Tuning a minibinder against a cyanobacterial DUF4351 protein

A glycine, the one amino acid without a side chain, lies between a leucine and a glutamate on a helix of our target, a DUF4351 domain-containing protein from Cyanophyceae. It leaves a small gap in a helical surface of hydrophobic and charged groups.

Target sequence: MRESVIYQDIRESGKAQGREEGRREEAVSLILRLLNRRLGEISSTLSQQIQELSLEQLETLGEALLDFTSLTDLTTWLSEIET

Starting binder, 94 residues: DKKARKKRHFDFLRRIAKRFYKRAKKLVKDPKFQKYLKKVFELFTKAKEPTRKARRKIRKQLRKFAKYIRKAPEKHKRKYRRYVFVFLEVLADS

Predicted complex (target, then binder):
């Protein structure tokens, strides 16, 4: 009984992590597409930084990027969330 | 799987569209601009599933909005036209 509850808890945690990672990965894909439209092709280094962001940070970036006019706006934004 | 990915993509776009709506509503007071903006936002909120029909309705309304903004003389209204085109492109791929 106790082991069955632990096993079910592990399974539920794994499913929740998979769904959350799926949402985050889809958000990354969308954000990179939006950035490409606004700023043109971005470097692999910047792309990597964006891929490391949380879902909440990606949502915040999605709104902020609509005002970006240059790559400097993106790098500034990224440096401000890195502490 | 693929259906779940499309829903997650659409839900993320909807959240960004809500933020866009709130900001644009505060910055542009033109009543006609407000009417187009509200209609787009309503279509995003009413669409529970990213069906082809729902996406087509949203794209159609975004095209009307973009056409209106293109004729607007003000610089900041023209930048919102560019944002609308970004949403149109993303919806076409989803």
């Amino acid at each position: 009984m106790r082991e069955s509850v632990i096993y079910q808890d592990i399974r539920e945690s794994g499913k929740a992590q998979g769904r959350e990672e799926g949402r985050r990965e889809e958000a990354v894909s969308l954000i990179l597409r939006l950035l490409n439209r606004r700023l043109g092709e971005i470097s692999s280094t910047l792309s990597q930084q964006i891929q490391e962001l949380s879902l909440e940070q990606l949502e915040t970036l999605g709104e902020a990027l609509l005002d970006f006019t240059s790559l400097t706006d993106l790098t500034t934004w990224l440096s401000e969330i890195e502490t | 799987d693929k259906k779940a990915r499309k829903k997650r993509h659409f839900d993320f776009l909807r959240r960004i569209a809500k933020r866009f709506y709130k900001r644009a509503k505060k910055l542009v007071k033109d009543p006609k601009f407000q009417k187009y903006l509200k209609k787009v936002f309503e279509l995003f909120t009413k669409a529970k599933e990213p069906t082809r029909k729902a996406r087509r309705k949203i794209r159609k309304q975004l095209r009307k909005f973009a056409k209106y903004i293109r004729k607007a003389p003000e610089k900041h209204k023209r930048k919102y036209r560019r944002y609308v085109f970004v949403f149109l492109e993303v919806l076409a791929d989803s």

Every structure and outcome here is a computer's estimate of the interface, not a laboratory measurement. All mutations are in the binder, and each variant is compared with the running best. At first that is the starting design, which has no reliable position on the target.

What does Ile16Phe/Leu27Lys do, adding a ring and a positive charge to the binder's first helix?

Prediction: The modelled interaction gets weaker. Neither design docks convincingly, so no contact explains the drop, and the two mutations cannot be judged separately.

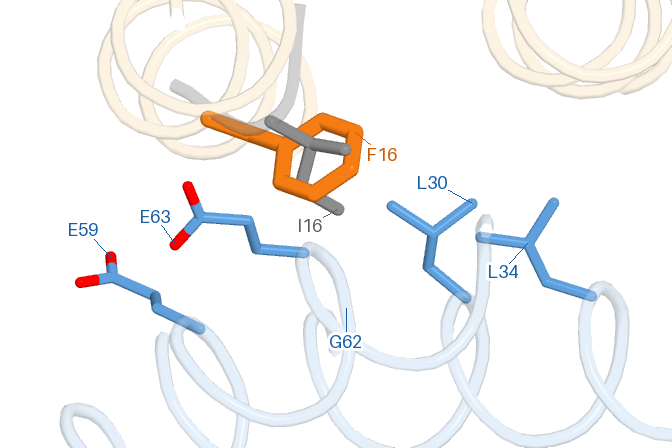
Ile16Phe near target Leu30, Leu34 and Glu59, with the old side chain gray, the new one orange and target residues blue, as in all the close-ups. Only one of the repeated predictions is pictured each time, with dashes for its possible hydrogen bonds; a bond that most other predictions lack is treated as absent in the text.

How does Arg23Glu, a charge reversal in the same helix, fare?

Prediction: Computed binding goes down. This lone mutation suggests that arginine suits the position better than glutamate, though the placement is too uncertain to identify a partner.

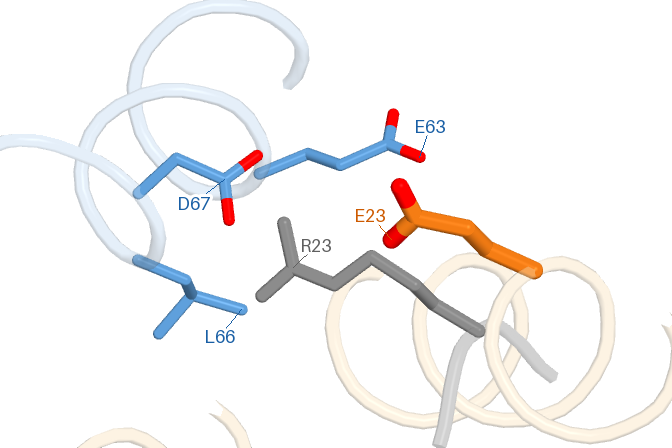
Arg23Glu with target Glu63, Leu66 and Asp67.

What about Phe12Trp/Ile16Phe, which enlarges two side chains a helical turn apart?

Prediction: The pair is predicted to be harmful. Large rings offer more surface to bury but need more room; without a dependable pose, crowding is only a guess.

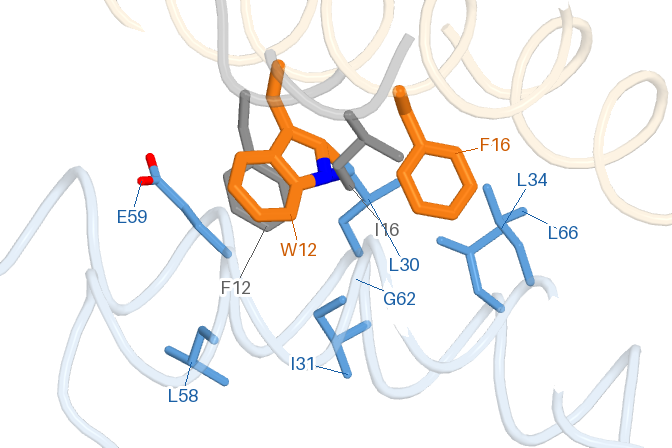
Phe12Trp/Ile16Phe with target Leu30, Ile31, Leu34 and Leu58.

What follows from Arg19Pro/Asp93Asn, which removes a charge from both the first and fourth helices?

Prediction: The modelled interaction weakens, and docking remains unresolved. Proline lacks the backbone hydrogen that a helix needs for bonding, making it a suspect, but the asparagine may also contribute.

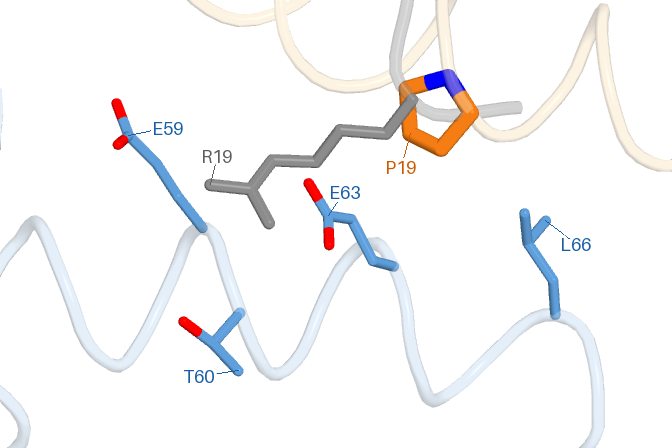
Arg19Pro with target Glu59, Thr60, Glu63 and Leu66.

How does the first helix take Phe12Tyr/Arg15Leu?

Prediction: Down goes computed binding. One mutation adds a hydroxyl to a ring and the other trades a charge for a hydrocarbon, yet no trustworthy interface emerges.

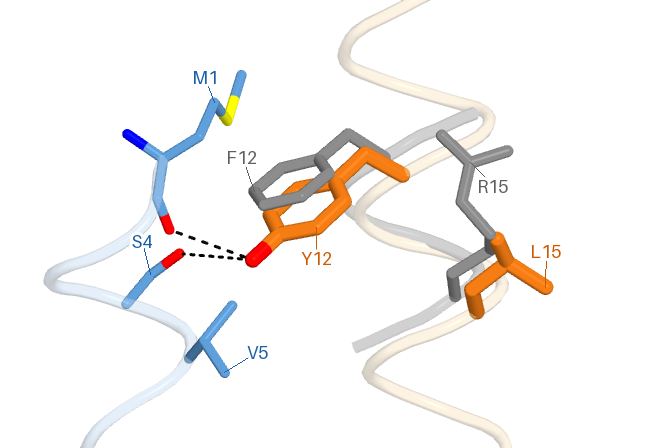
Phe12Tyr/Arg15Leu near target Met1, Ser4 and Val5, with the old binder laid onto the new pose.

What happens with Arg8Lys/Leu13Glu, also in the first helix?

Prediction: This variant is predicted to be harmful. Lysine preserves the positive charge, whereas glutamate puts an acid in place of a hydrophobic group. That could disturb the binder's packing, but there are no firm contacts to consult.

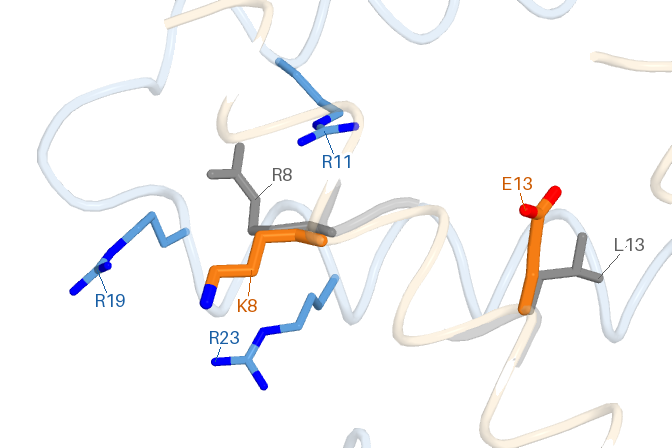
Arg8Lys/Leu13Glu near target Arg11, Arg19 and Arg23, with the old binder superimposed on the new pose.

And Phe12Tyr/Leu13Val, at two adjacent positions?

Prediction: The modelled interaction gets weaker. Valine is shorter than leucine and less comfortable in helices, though the unsettled pose leaves the cause open.

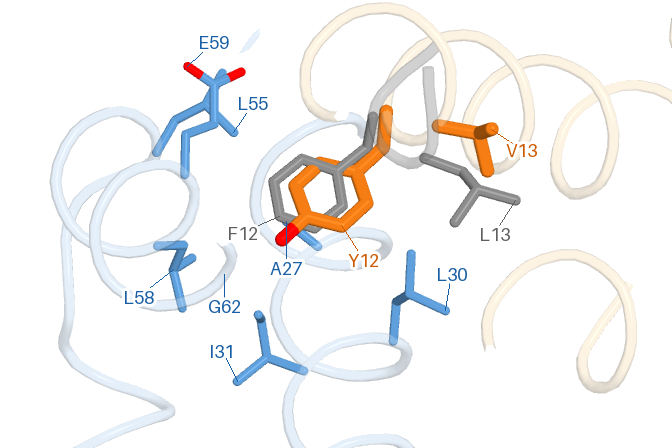
Phe12Tyr/Leu13Val with target Ala27, Leu30, Ile31 and Leu55.

What comes of Phe20Leu/Tyr83Asp, which takes a ring from each of the first and fourth helices?

Prediction: Computed binding falls. The binder gives up hydrophobic surface and acquires a negative charge, and it still finds no definite place on the target.

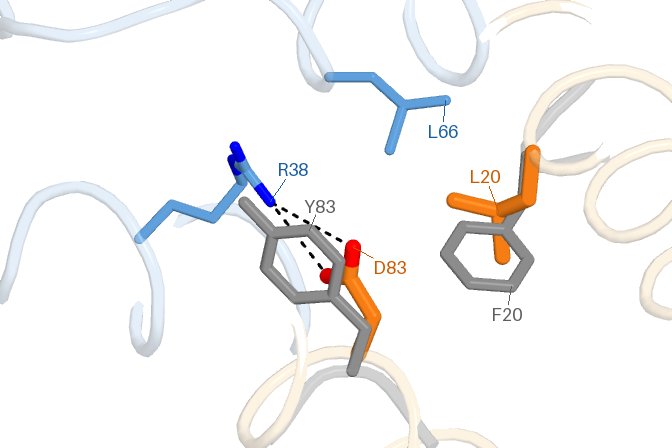
Phe20Leu/Tyr83Asp near target Arg38 and Leu66, with the old binder overlaid on the new pose.

Does Lys79Ala, in the fourth helix, make a difference?

Prediction: It is predicted to be harmful here. Alanine generally suits helices, but that is not enough to anchor this binder, and no clear contact accounts for the loss.

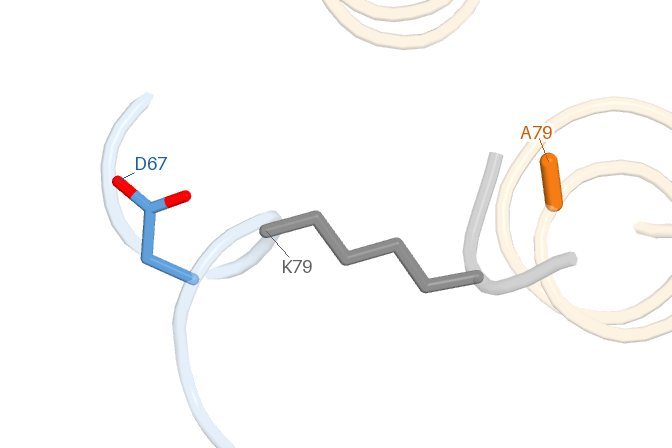
Lys79Ala with target Asp67.

What is the effect of Tyr83Ala/Asp93Asn, both in the fourth helix?

Prediction: The modelled interaction becomes weaker, again without reliable docking. Both replacements of Tyr83 have come with a second mutation, so the tyrosine's own worth remains uncertain.

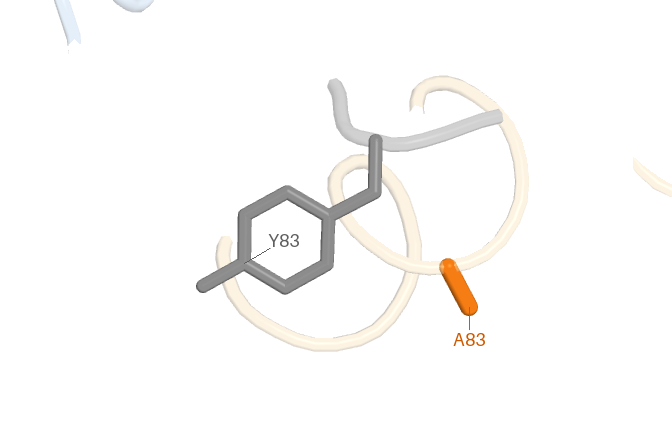
Tyr83Ala, with the old binder laid onto the new pose and no target residue close enough to draw.

How does Phe12Ile do, exchanging a flat ring for a branched side chain?

Prediction: Computed binding goes down. The position stays hydrophobic, and this change of shape alone does not settle the binder onto the target.

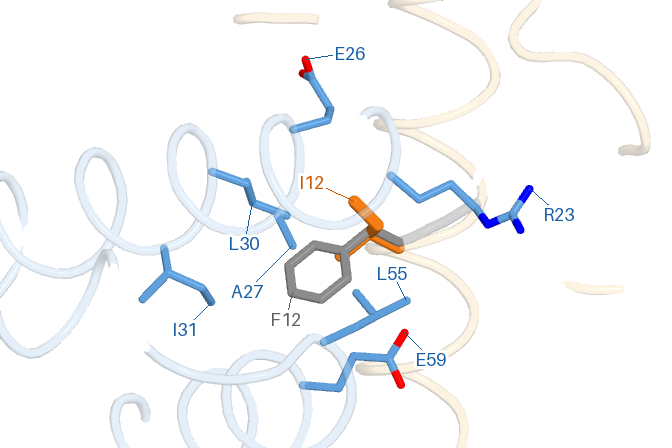
Phe12Ile with target Arg23, Glu26, Ala27 and Leu30.

What if two first-helix arginines become aromatic, in Arg15Tyr/Arg23Trp?

Prediction: The exchange is predicted to be harmful, and the pose stays doubtful. Two potential salt-bridge partners are gone, so the starting design is still the running best.

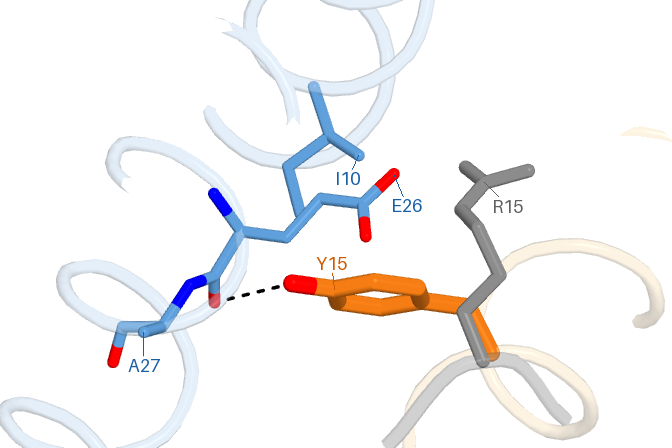
Arg15Tyr near target Ile10, Glu26 and Ala27, with the old binder superimposed on the new pose.

What does Phe12Ile/Ile16Phe do, making the ring and the branched chain trade places?

Prediction: The modelled interaction gets stronger, and a well-defined pose appears. Binder Ile12 rests against target Arg23, Glu26 and Ala27, while binder Phe16 nestles among target Leu30, Ile31, Leu34 and Glu59.

Phe12Ile lost ground alone, and Ile16Phe did so alongside either Leu27Lys or Phe12Trp. The combination seems to matter: perhaps the ring reaches the hydrophobic patch best when its neighbor one turn away is compact. This variant becomes the running best.

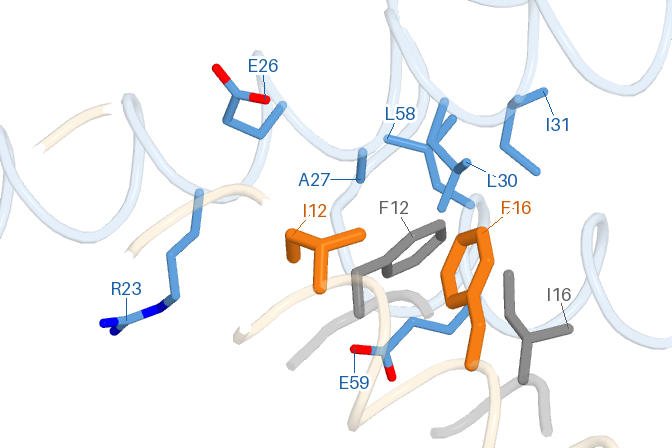
Phe12Ile/Ile16Phe with target Arg23, Ala27, Leu30, Ile31 and Glu59.

On this new background, how does Arg8Asn/Glu89Ala fare?

Prediction: Computed binding drops, and the pose becomes unreliable. Binder Arg8 had touched target Gly22, and binder Glu89 had lain against target Arg37. Shortening both may loosen two separate holds, one of them between opposite charges, but their shares are unknown.

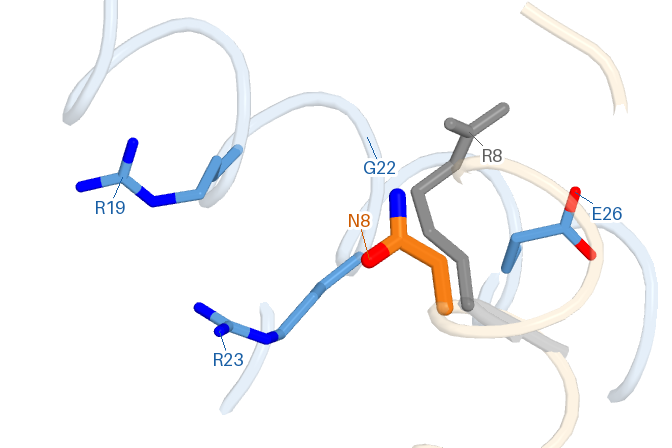
Arg8Asn with target Arg19, Gly22, Arg23 and Glu26.

What about Arg15Glu/Val90Tyr, a charge reversal in the first helix and a larger side chain in the fourth?

Prediction: The modelled interaction gets much weaker, and the defined pose is lost. Binder Arg15 had formed a salt bridge with target Glu59, despite lying near the like charge of target Arg23. Glutamate would turn that bridge into repulsion. Binder Val90 had fitted against target Leu30 and Leu34, where tyrosine may be too bulky. Either could explain the fall.

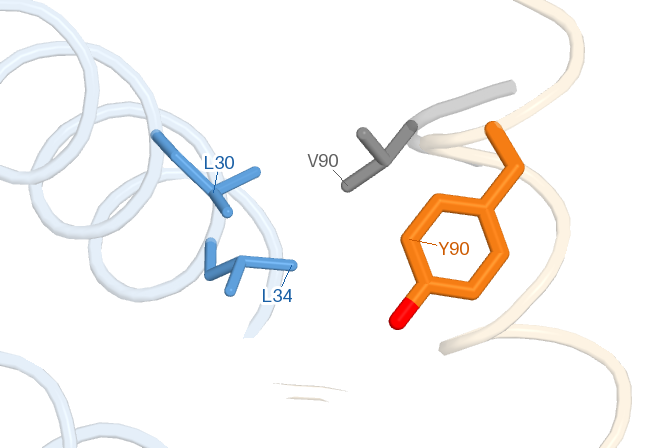
Val90Tyr beside target Leu30 and Leu34, with the variant laid onto the earlier design's pose.

How does the running best respond to Leu27Lys/Lys79Ala, which moves a positive charge from the fourth helix to the first?

Prediction: The pair is predicted to be helpful and is carried forward. Neither old residue contacted the target consistently. Now binder Lys27 just grazes target Asp67, while Ala79 still has no regular partner. Elsewhere, binder Phe16 gains contact with target Ala27, and binder Tyr83 hydrogen-bonds to Asp67.

The benefit may be largely indirect, through a slight reseating of the helices, and neither mutation can take sole credit. Both appeared in losing variants of the starting design, a reminder that outcomes depend on the rest of the sequence.

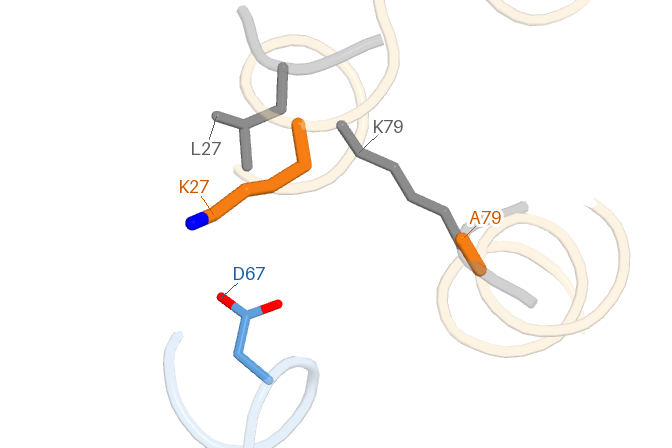
Leu27Lys/Lys79Ala with target Asp67.

What happens with Ile12Tyr/Arg82Glu, a ring in the first helix and a charge reversal in the fourth?

Prediction: Computed binding goes down sharply, and the binder shifts. Ile12 had met target Arg23, Glu26 and Ala27; Tyr12 leaves Arg23 and spreads onto Leu30, Leu55 and Glu59. Binder Arg82 had touched target Leu66 and hydrogen-bonded to the backbone of Leu66 and Phe68, while its own backbone bonded to target Arg38. Glu82 merely lies against Arg37 and Arg38, removing a like-charge pairing with Arg38 but giving up those bonds.

Binder His9, Tyr80 and Tyr83 pick up contacts, but Phe16 loses target Ala27 and Leu58, and Tyr83 loses its bond to Asp67. The new contacts apparently cannot repay these losses, whichever mutation drives the shift.

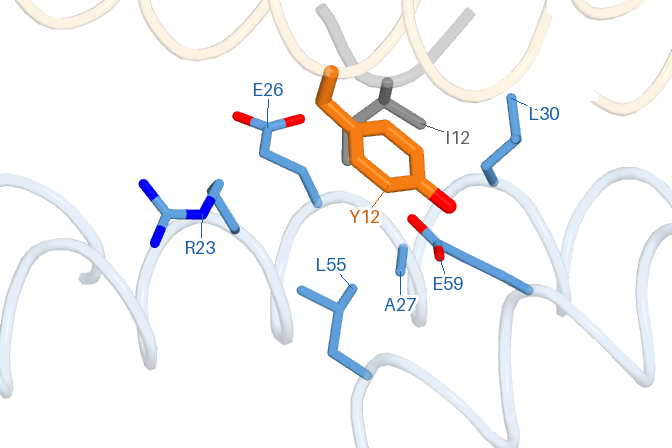
Ile12Tyr with target Arg23, Glu26, Ala27, Leu30, Leu55 and Glu59.

What does Arg8Gln do, placing a neutral amide early in the first helix?

Prediction: The modelled interaction gets stronger, and the mutation is kept. Like the arginine, binder Gln8 lies against target Gly22 and Arg23, but it adds a hydrogen bond to the exposed backbone of Gly22. Removing a positive charge beside Arg23 probably helps too. The shorter asparagine tried earlier may lack the reach, although Glu89Ala clouds that comparison. Farther away, binder Arg82 gains a hydrogen bond to the backbone of target Asp67, and binder Tyr83 settles against that aspartate.

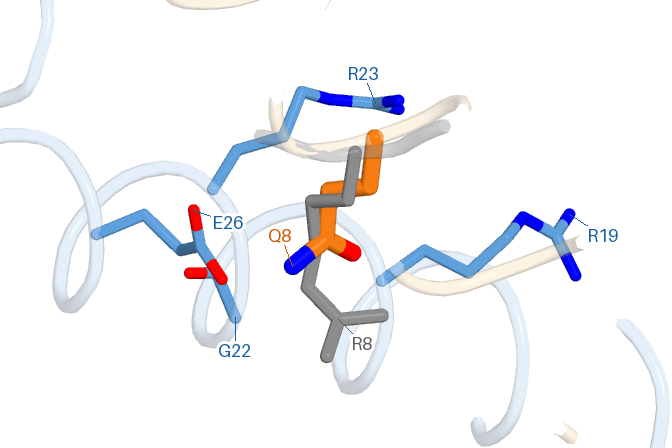
Arg8Gln with target Arg19, Gly22, Arg23 and Glu26.

The best design overall is Arg8Gln/Phe12Ile/Ile16Phe/Leu27Lys/Lys79Ala. Its predicted binding is far stronger than the starting design's, with a confidently modelled interface.

Final binder: DKKARKKQHFDILRRFAKRFYKRAKKKVKDPKFQKYLKKVFELFTKAKEPTRKARRKIRKQLRKFAKYIRKAPEKHKRAYRRYVFVFLEVLADS

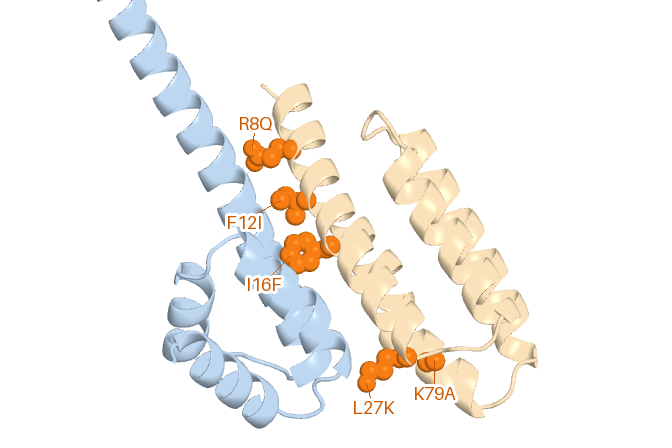
The whole final complex, with the target pale blue, the binder pale orange and side chains that differ from the start shown as orange spheres.

So what does this target want? The predictions favor a hydrophobic center supplied by the binder's first and fourth helices. An aromatic ring at binder position 16 covers target Ala27, Leu30, Ile31, Leu58 and the gap at Gly62, paired with a compact isoleucine at position 12. Binder Phe20 covers Gly62 and Leu66, while binder Val86 and Val90 together meet Leu30, Leu34 and Leu66.

Around that center, the models favor complementary charges. Binder Arg15, Arg19 and Arg23 form salt bridges with target Glu59, Glu63 and Asp67, respectively, and binder Glu89 and Asp93 do so with target Arg37 and Arg33. Hydrogen-bond donors complete the rim: binder Gln8 to the Gly22 backbone, His9 to Glu26, and Arg82 and Tyr83 to Asp67. Many of these residues were never changed alone, so their roles rest mainly on the modelled structure.

The predictions caution against rings at binder positions 12 and 90, acids at 15, 23 and 82, and proline within the first helix. Most of those warnings come from paired mutations, which are best judged together and on the sequence that carries them.